Editing a minibinder against 4a-hydroxytetrahydrobiopterin dehydratase

The target is 4a-hydroxytetrahydrobiopterin dehydratase from Chloroflexota.

Target sequence: MSNPVDNWEIKDNRLYRKYEFSSFMDAINFINQVAEIADAMDHHPVIKNVYNTVEFELWSHDKNAITDSDYSLADSIEGLREEKNEF

Starting binder: SSSSDDDDDFFIEFTYKYDDDDDDDDDGDFSVELTLKLEHGNNIMTIEIKEKATNATEEEVKEALKEFQEGASQVMNWFIRYVEKKKKKKKNS

Co-folded model of the target and the binder:
Amino acid sequence: MSNPVDNWEIKDNRLYRKYEFSSFMDAINFINQVAEIADAMDHHPVIKNVYNTVEFELWSHDKNAITDSDYSLADSIEGLREEKNEF
Amino acid sequence: SSSSDDDDDFFIEFTYKYDDDDDDDDDGDFSVELTLKLEHGNNIMTIEIKEKATNATEEEVKEALKEFQEGASQVMNWFIRYVEKKKKKKKNS
Repeated sequence: MSNPVDNWEIKDNRLYRKYEFSSFMDAINFINQVAEIADAMDHHPVIKNVYNTVEFELWSHDKNAITDSDYSLADSIEGLREEKNEF
Repeated sequence: SSSSDDDDDFFIEFTYKYDDDDDDDDDGDFSVELTLKLEHGNNIMTIEIKEKATNATEEEVKEALKEFQEGASQVMNWFIRYVEKKKKKKKNS
């Protein structure tokens, strides 16, 4: 029905998501993959890693708002996570 | 040297803390953090990488720092290439 990026929430007018990984290096590898996507889209998140966790904040600085580009980036990041967790 | 290229600022900050005031133990709390920030036009990229531990032995701290350096250097290498890419694009435009 309506299933936007359910794991992402709006916090302080930004899209927010926190991931947990099995190890520090798994979190780092994910950051590297996201960084490549952000560069390709020319749209960049704030990325905060603490050990095995990674937090993302997405918003369009020039608009001071969440835009379609932010939602597209969030969807791409979530797709990376789901691909990695294939069963 | 100073030129008209100063508009693109990048920032790299490394912070290490170790707090060992308790007893005779060598155990302590440590944290290490790398901050990478690039301002390029309207694009602001920030990456913060942090590792921390409580009640860590000296050997545990050394192993954590080794792992941190390995992971952080991967992100740093990407960041350096990203900065160089943005500077080349500026020259070509």

All structures and changes in binding described here are predicted, not measured.

1. Is I47V/I49E/E67F bad news for the binding of the first parent, the starting binder?

Result: Yes, predicted binding suffers badly. In the parent, strand residue I47 touches target I47, I49 meets target F24 and I28, and helix residue E67 also meets F24. The variant cannot be placed reliably. Putting a charge against that hydrophobic patch makes I49E a likely culprit, though the edits are not separated.

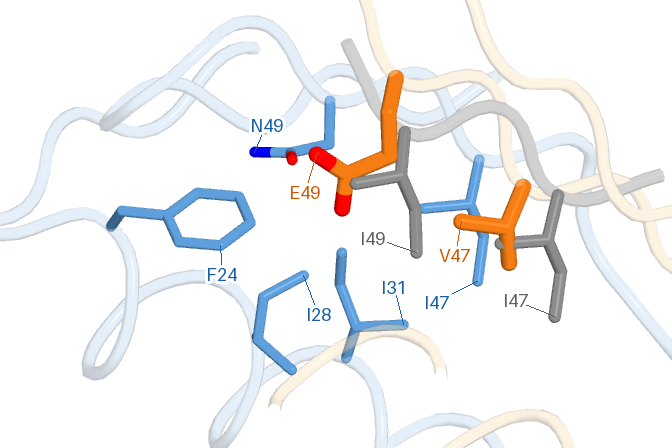
Binder edits I49E and I47V, with old side chains gray, new ones orange, and target F24, I28, I31, I47 and N49 blue. Each close-up shows one of several predicted models, with close polar atoms joined by dashes; the text counts only contacts that most of the models share.

2. Is the N43P/E51Y variant going to bind the target worse?

Result: No, it is predicted to bind about equally, and the parent stays. Binder loop position 43 trades contacts with target D42 and H44 for packing and a backbone hydrogen bond with H61. The strand's new tyrosine reaches target F24 as well as Y51. Gains and losses may cancel.

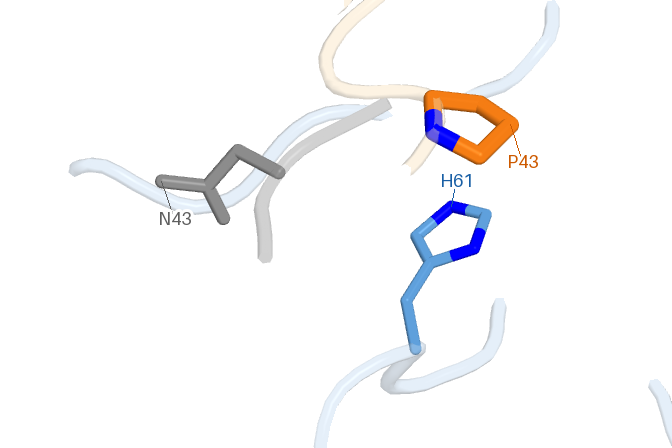
N43P beside target H61, with the old binder laid onto the new pose.

3. Does E48T/E51S represent an improvement in binding?

Result: No, a predicted regression. Binder T48 keeps the strand's backbone hydrogen bonds to target I47 and N49 and still rests against K48. The small S51, however, only grazes target Y51, and that lost packing may explain the decline.

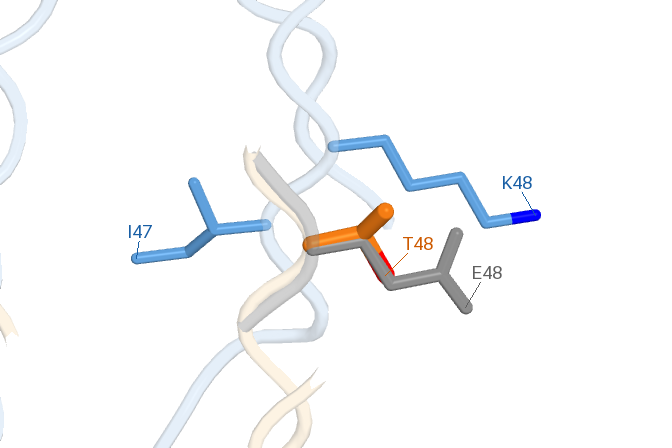
E48T beside target I47 and K48.

4. If I44P/E51Y/K52P were made, would binding suffer?

Result: No, predicted binding would actually improve, and this becomes the parent. Binder Y51 lies against target F24 and Y51, while P52 adds a contact with target V50. Binder P44 still touches target H61, and its neighbor N43 gains backbone-mediated hydrogen bonds with target D42 and H44. The prolines may steady a useful shape, but no single edit can take the credit.

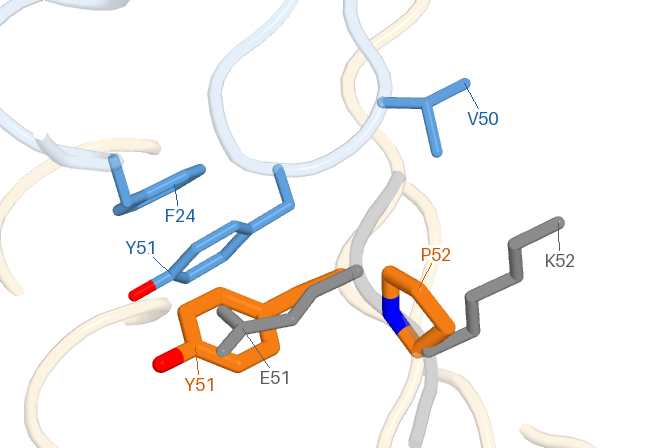
E51Y and K52P beside target F24, V50 and Y51.

5. Would N43P/P44I/S93G bind better or worse than the parent?

Result: Far worse in the prediction, with no dependable complex. P43 lacks the amide groups that let binder N43 hydrogen-bond to target D42 and H44, while the binder's terminal S93 has no steady contact to lose. The loop edits seem responsible, yet trial 2 tolerates the same P43 and I44 pair, so the contacts do not fully explain this.

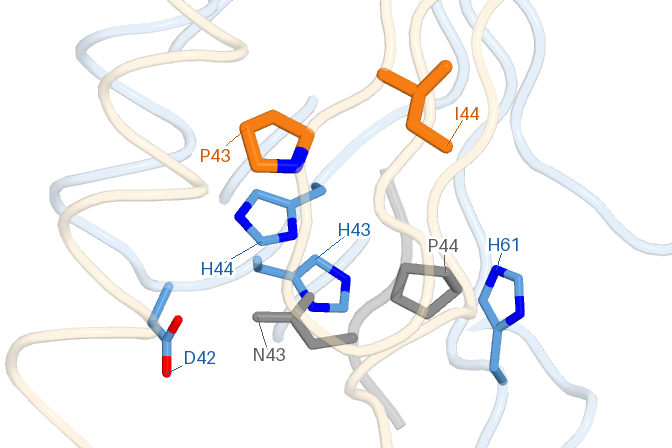
N43P and P44I near target D42, H43, H44 and H61, with the variant laid onto the parent's pose.

6. Real talk, is K50W/Y51L bad news for binding?

Result: Yes, modelled binding suffers greatly. Binder W50 preserves the backbone pairing with target N49 and Y51. Binder L51 still touches target Y51 but no longer reaches F24, and binder V75 loses target I31. An aromatic ring at 51 may span this patch better, although the bulky tryptophan could also cost something.

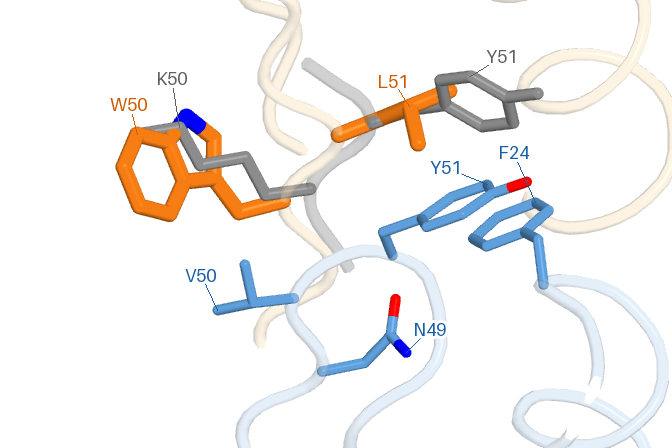
K50W and Y51L beside target F24, N49, V50 and Y51.

7. Is the P44I/I47V/K85M variant going to bind worse?

Result: Yes, it is predicted to bind worse. Binder I44 and V47 keep their partners, but N43 loses its backbone-mediated bonds to target D42 and H44, suggesting that P44 helps position the loop. On the binder helix, uncharged M85 gives up the salt bridge to target D39.

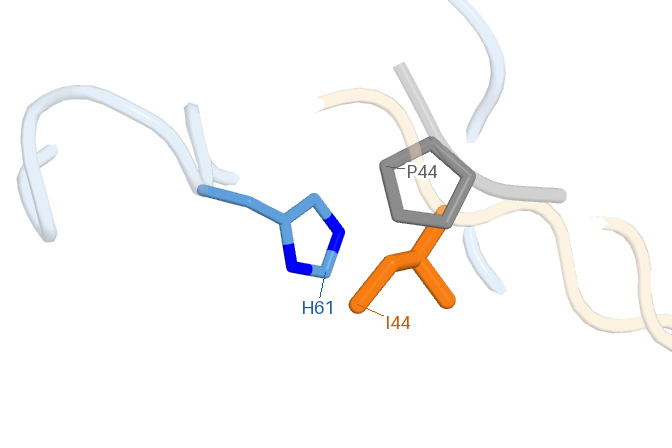
P44I beside target H61.

8. Does N42H/E48I/Y82H improve binding?

Result: No, computed binding is neither better nor worse, so the parent stays. Binder H42 still meets target D62, and I48 keeps the strand pairing, which runs through its backbone. On the binder helix, H82 retains ring packing against target D39 and H44 and hydrogen-bonds to both.

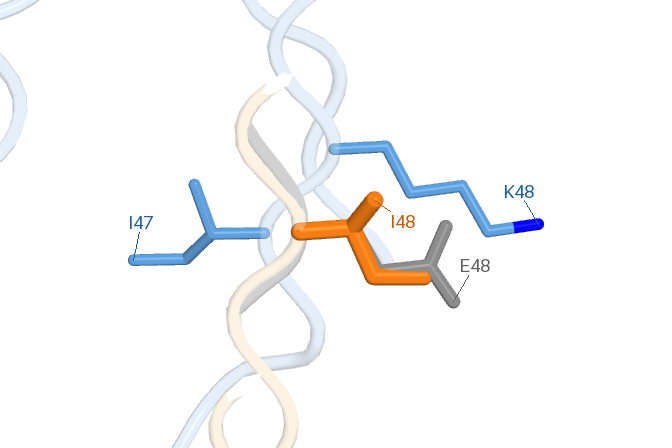
E48I beside target I47 and K48.

9. If E67A/Y82I were made, would binding suffer?

Result: Yes, it is expected to suffer. The short binder A67 hardly reaches target F24 and M25. Binder I82 keeps target D39 but loses H44, and binder N43 also loses part of its hold on H44. Reduced packing at either helix position could be responsible.

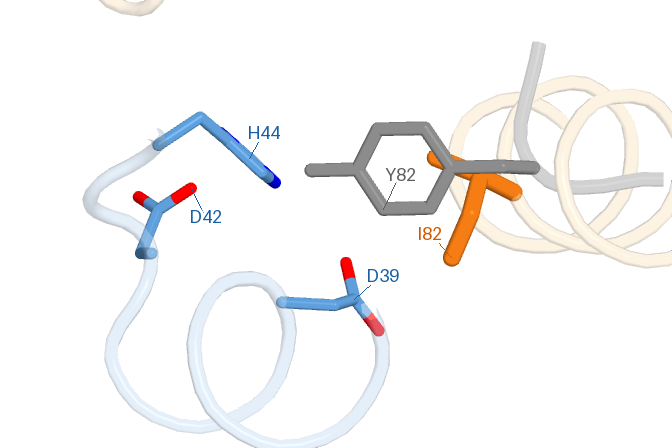
Y82I near target D39, D42 and H44.

10. Would P52K/F68E bind better or worse than the parent?

Result: Much worse, as modelled. Binder K52 loses target V50, V75 loses target I28 and I31, and Y82 loses its hydrogen bond to target H44, despite new helix contacts elsewhere. Binder position 68 only brushes target F24 either way, so its new charge may act indirectly by unsettling the helix.

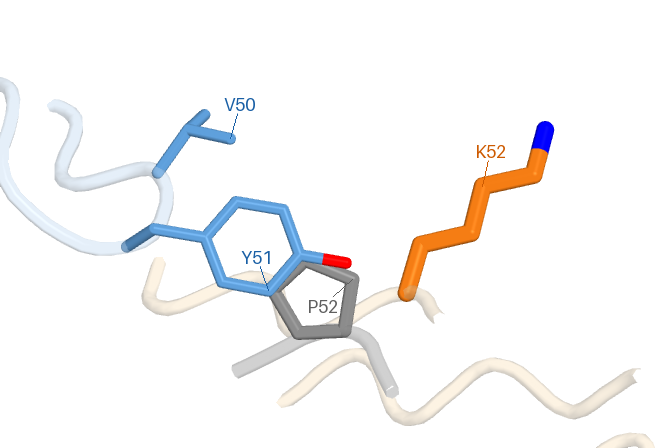
P52K near target V50 and Y51.

11. Is I47L/E48P/K85L bad news for binding?

Result: Yes, predicted binding falls steeply, and no trustworthy complex emerges. Binder E48 pairs through its backbone with target I47 and N49. Proline lacks the backbone NH and probably breaks that pairing. Reshaping binder I47 and removing the charge that K85 offers target D39 may add to the damage.

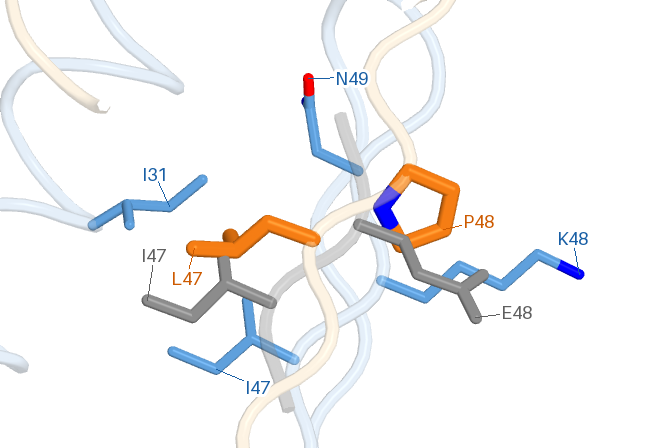
E48P and I47L near target I31, I47, K48 and N49.

12. Is the N43F/Y51L/E67D variant going to bind worse?

Result: Yes, far worse by prediction. Binder F43 abandons the hydrogen bonds to target D42 and H44. Binder L51 loses target F24 and scarcely meets Y51, while the shorter D67 loses target M25. Contacts with target V46, H61 and D62 also vanish, suggesting that both ends of the binder strand loosen.

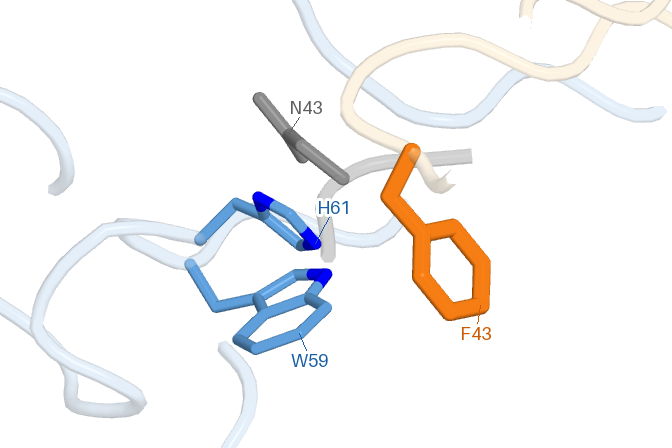
N43F near target W59 and H61, with the old binder laid onto the new pose.

13. Does G71S/V75I represent an improvement in binding?

Result: No, a large predicted regression. On the binder helix, S71 presses on target F24 and I28, which glycine only skims, and I75 keeps target I28 but loses I31. Binder E70 loses target M25, and N43 loses backbone-mediated bonds to target H44. The added bulk may prevent the helix from seating closely.

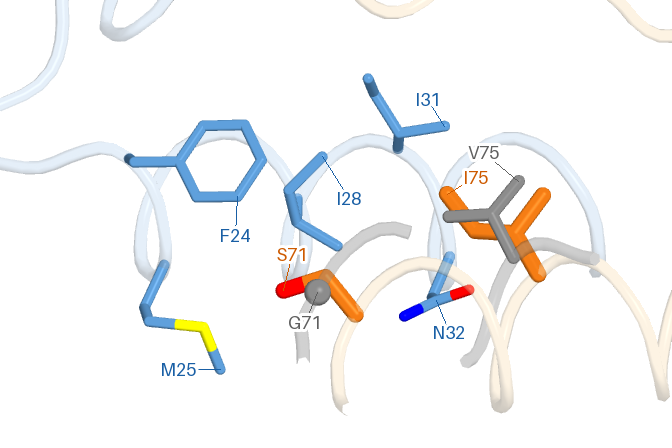
V75I and G71S near target F24, M25, I28, I31 and N32.

14. If N43Q/Y82K were made, would binding suffer?

Result: No, predicted binding would hold steady, and the parent stays. Binder Q43 touches target H43 and hydrogen-bonds to the backbone of H44 and W59. Binder K82 gives up target H44 but forms a salt bridge with D39. These new contacts may offset the losses, which include the bridge from binder K86 to target D42.

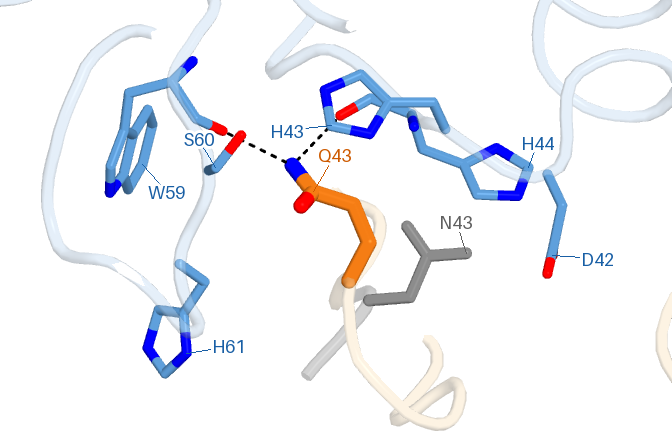
N43Q near target D42, H43, H44, W59, S60 and H61.

15. Would S3V/Y82F bind better or worse than the parent?

Result: Better in the prediction, and both edits are carried forward. Binder F82 keeps its ring against target D39 and H44 without tyrosine's hydrogen bond, and binder T46 gains a backbone bond to target P45. Binder position 3 makes no steady target contact either way, so Y82F is the likelier cause, though it is not tested alone.

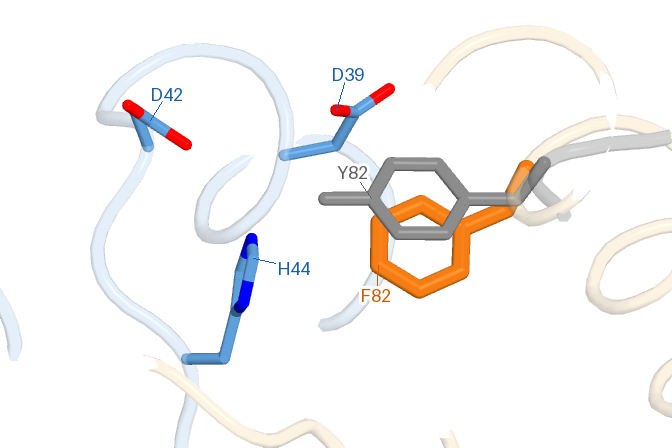
Y82F beside target D39, D42 and H44.

16. Is A53L/K85R bad news for binding?

Result: No, the prediction is neutral news, and the parent stays. Binder R85 preserves the positive charge and the salt bridge to target D39. Strand position 53 of the binder has no lasting target contact before or after.

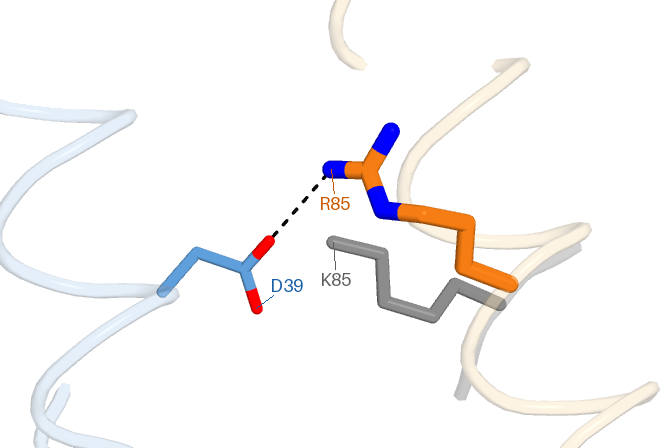
K85R beside target D39.

The best design overall comes from trial 15. It carries S3V/I44P/E51Y/K52P/Y82F, has a confidently modelled interface, and is predicted to bind better than the start.

Final binder: SSVSDDDDDFFIEFTYKYDDDDDDDDDGDFSVELTLKLEHGNNPMTIEIKYPATNATEEEVKEALKEFQEGASQVMNWFIRFVEKKKKKKKNS

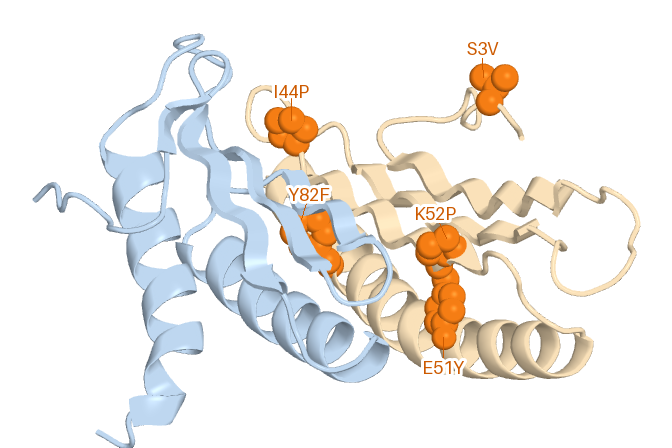
The whole final complex, with the target pale blue, the binder pale orange, and side chains that differ from the start as orange spheres.

What does this target want from a binder? The predictions favor a strand whose positions 46, 48 and 50 pair with the target backbone from P45 to Y51. Hydrophobic binder I47 and I49 cover target I47, F24 and I28. At the strand's end, they favor an aromatic Y51 against target F24 and Y51, with P52 against target V50. In the preceding loop, they favor P44 beside a hydrogen-bonding residue such as N43.

On the binder helix, the predictions favor a long side chain at 67, compact G71 and V75, and a ring at 82, with phenylalanine in the best design. Positive charges at 85 and 86 complement target D39 and D42. Binder Q74 and W78 hydrogen-bond to target N32 and E36, respectively, but are never varied.

Because the edits come in groups, the cautions are inferences. The predictions argue against proline at binder position 48, negative charge at 49 or 68, serine or leucine at 51, extra bulk at 71 and 75, and an uncharged residue at 85.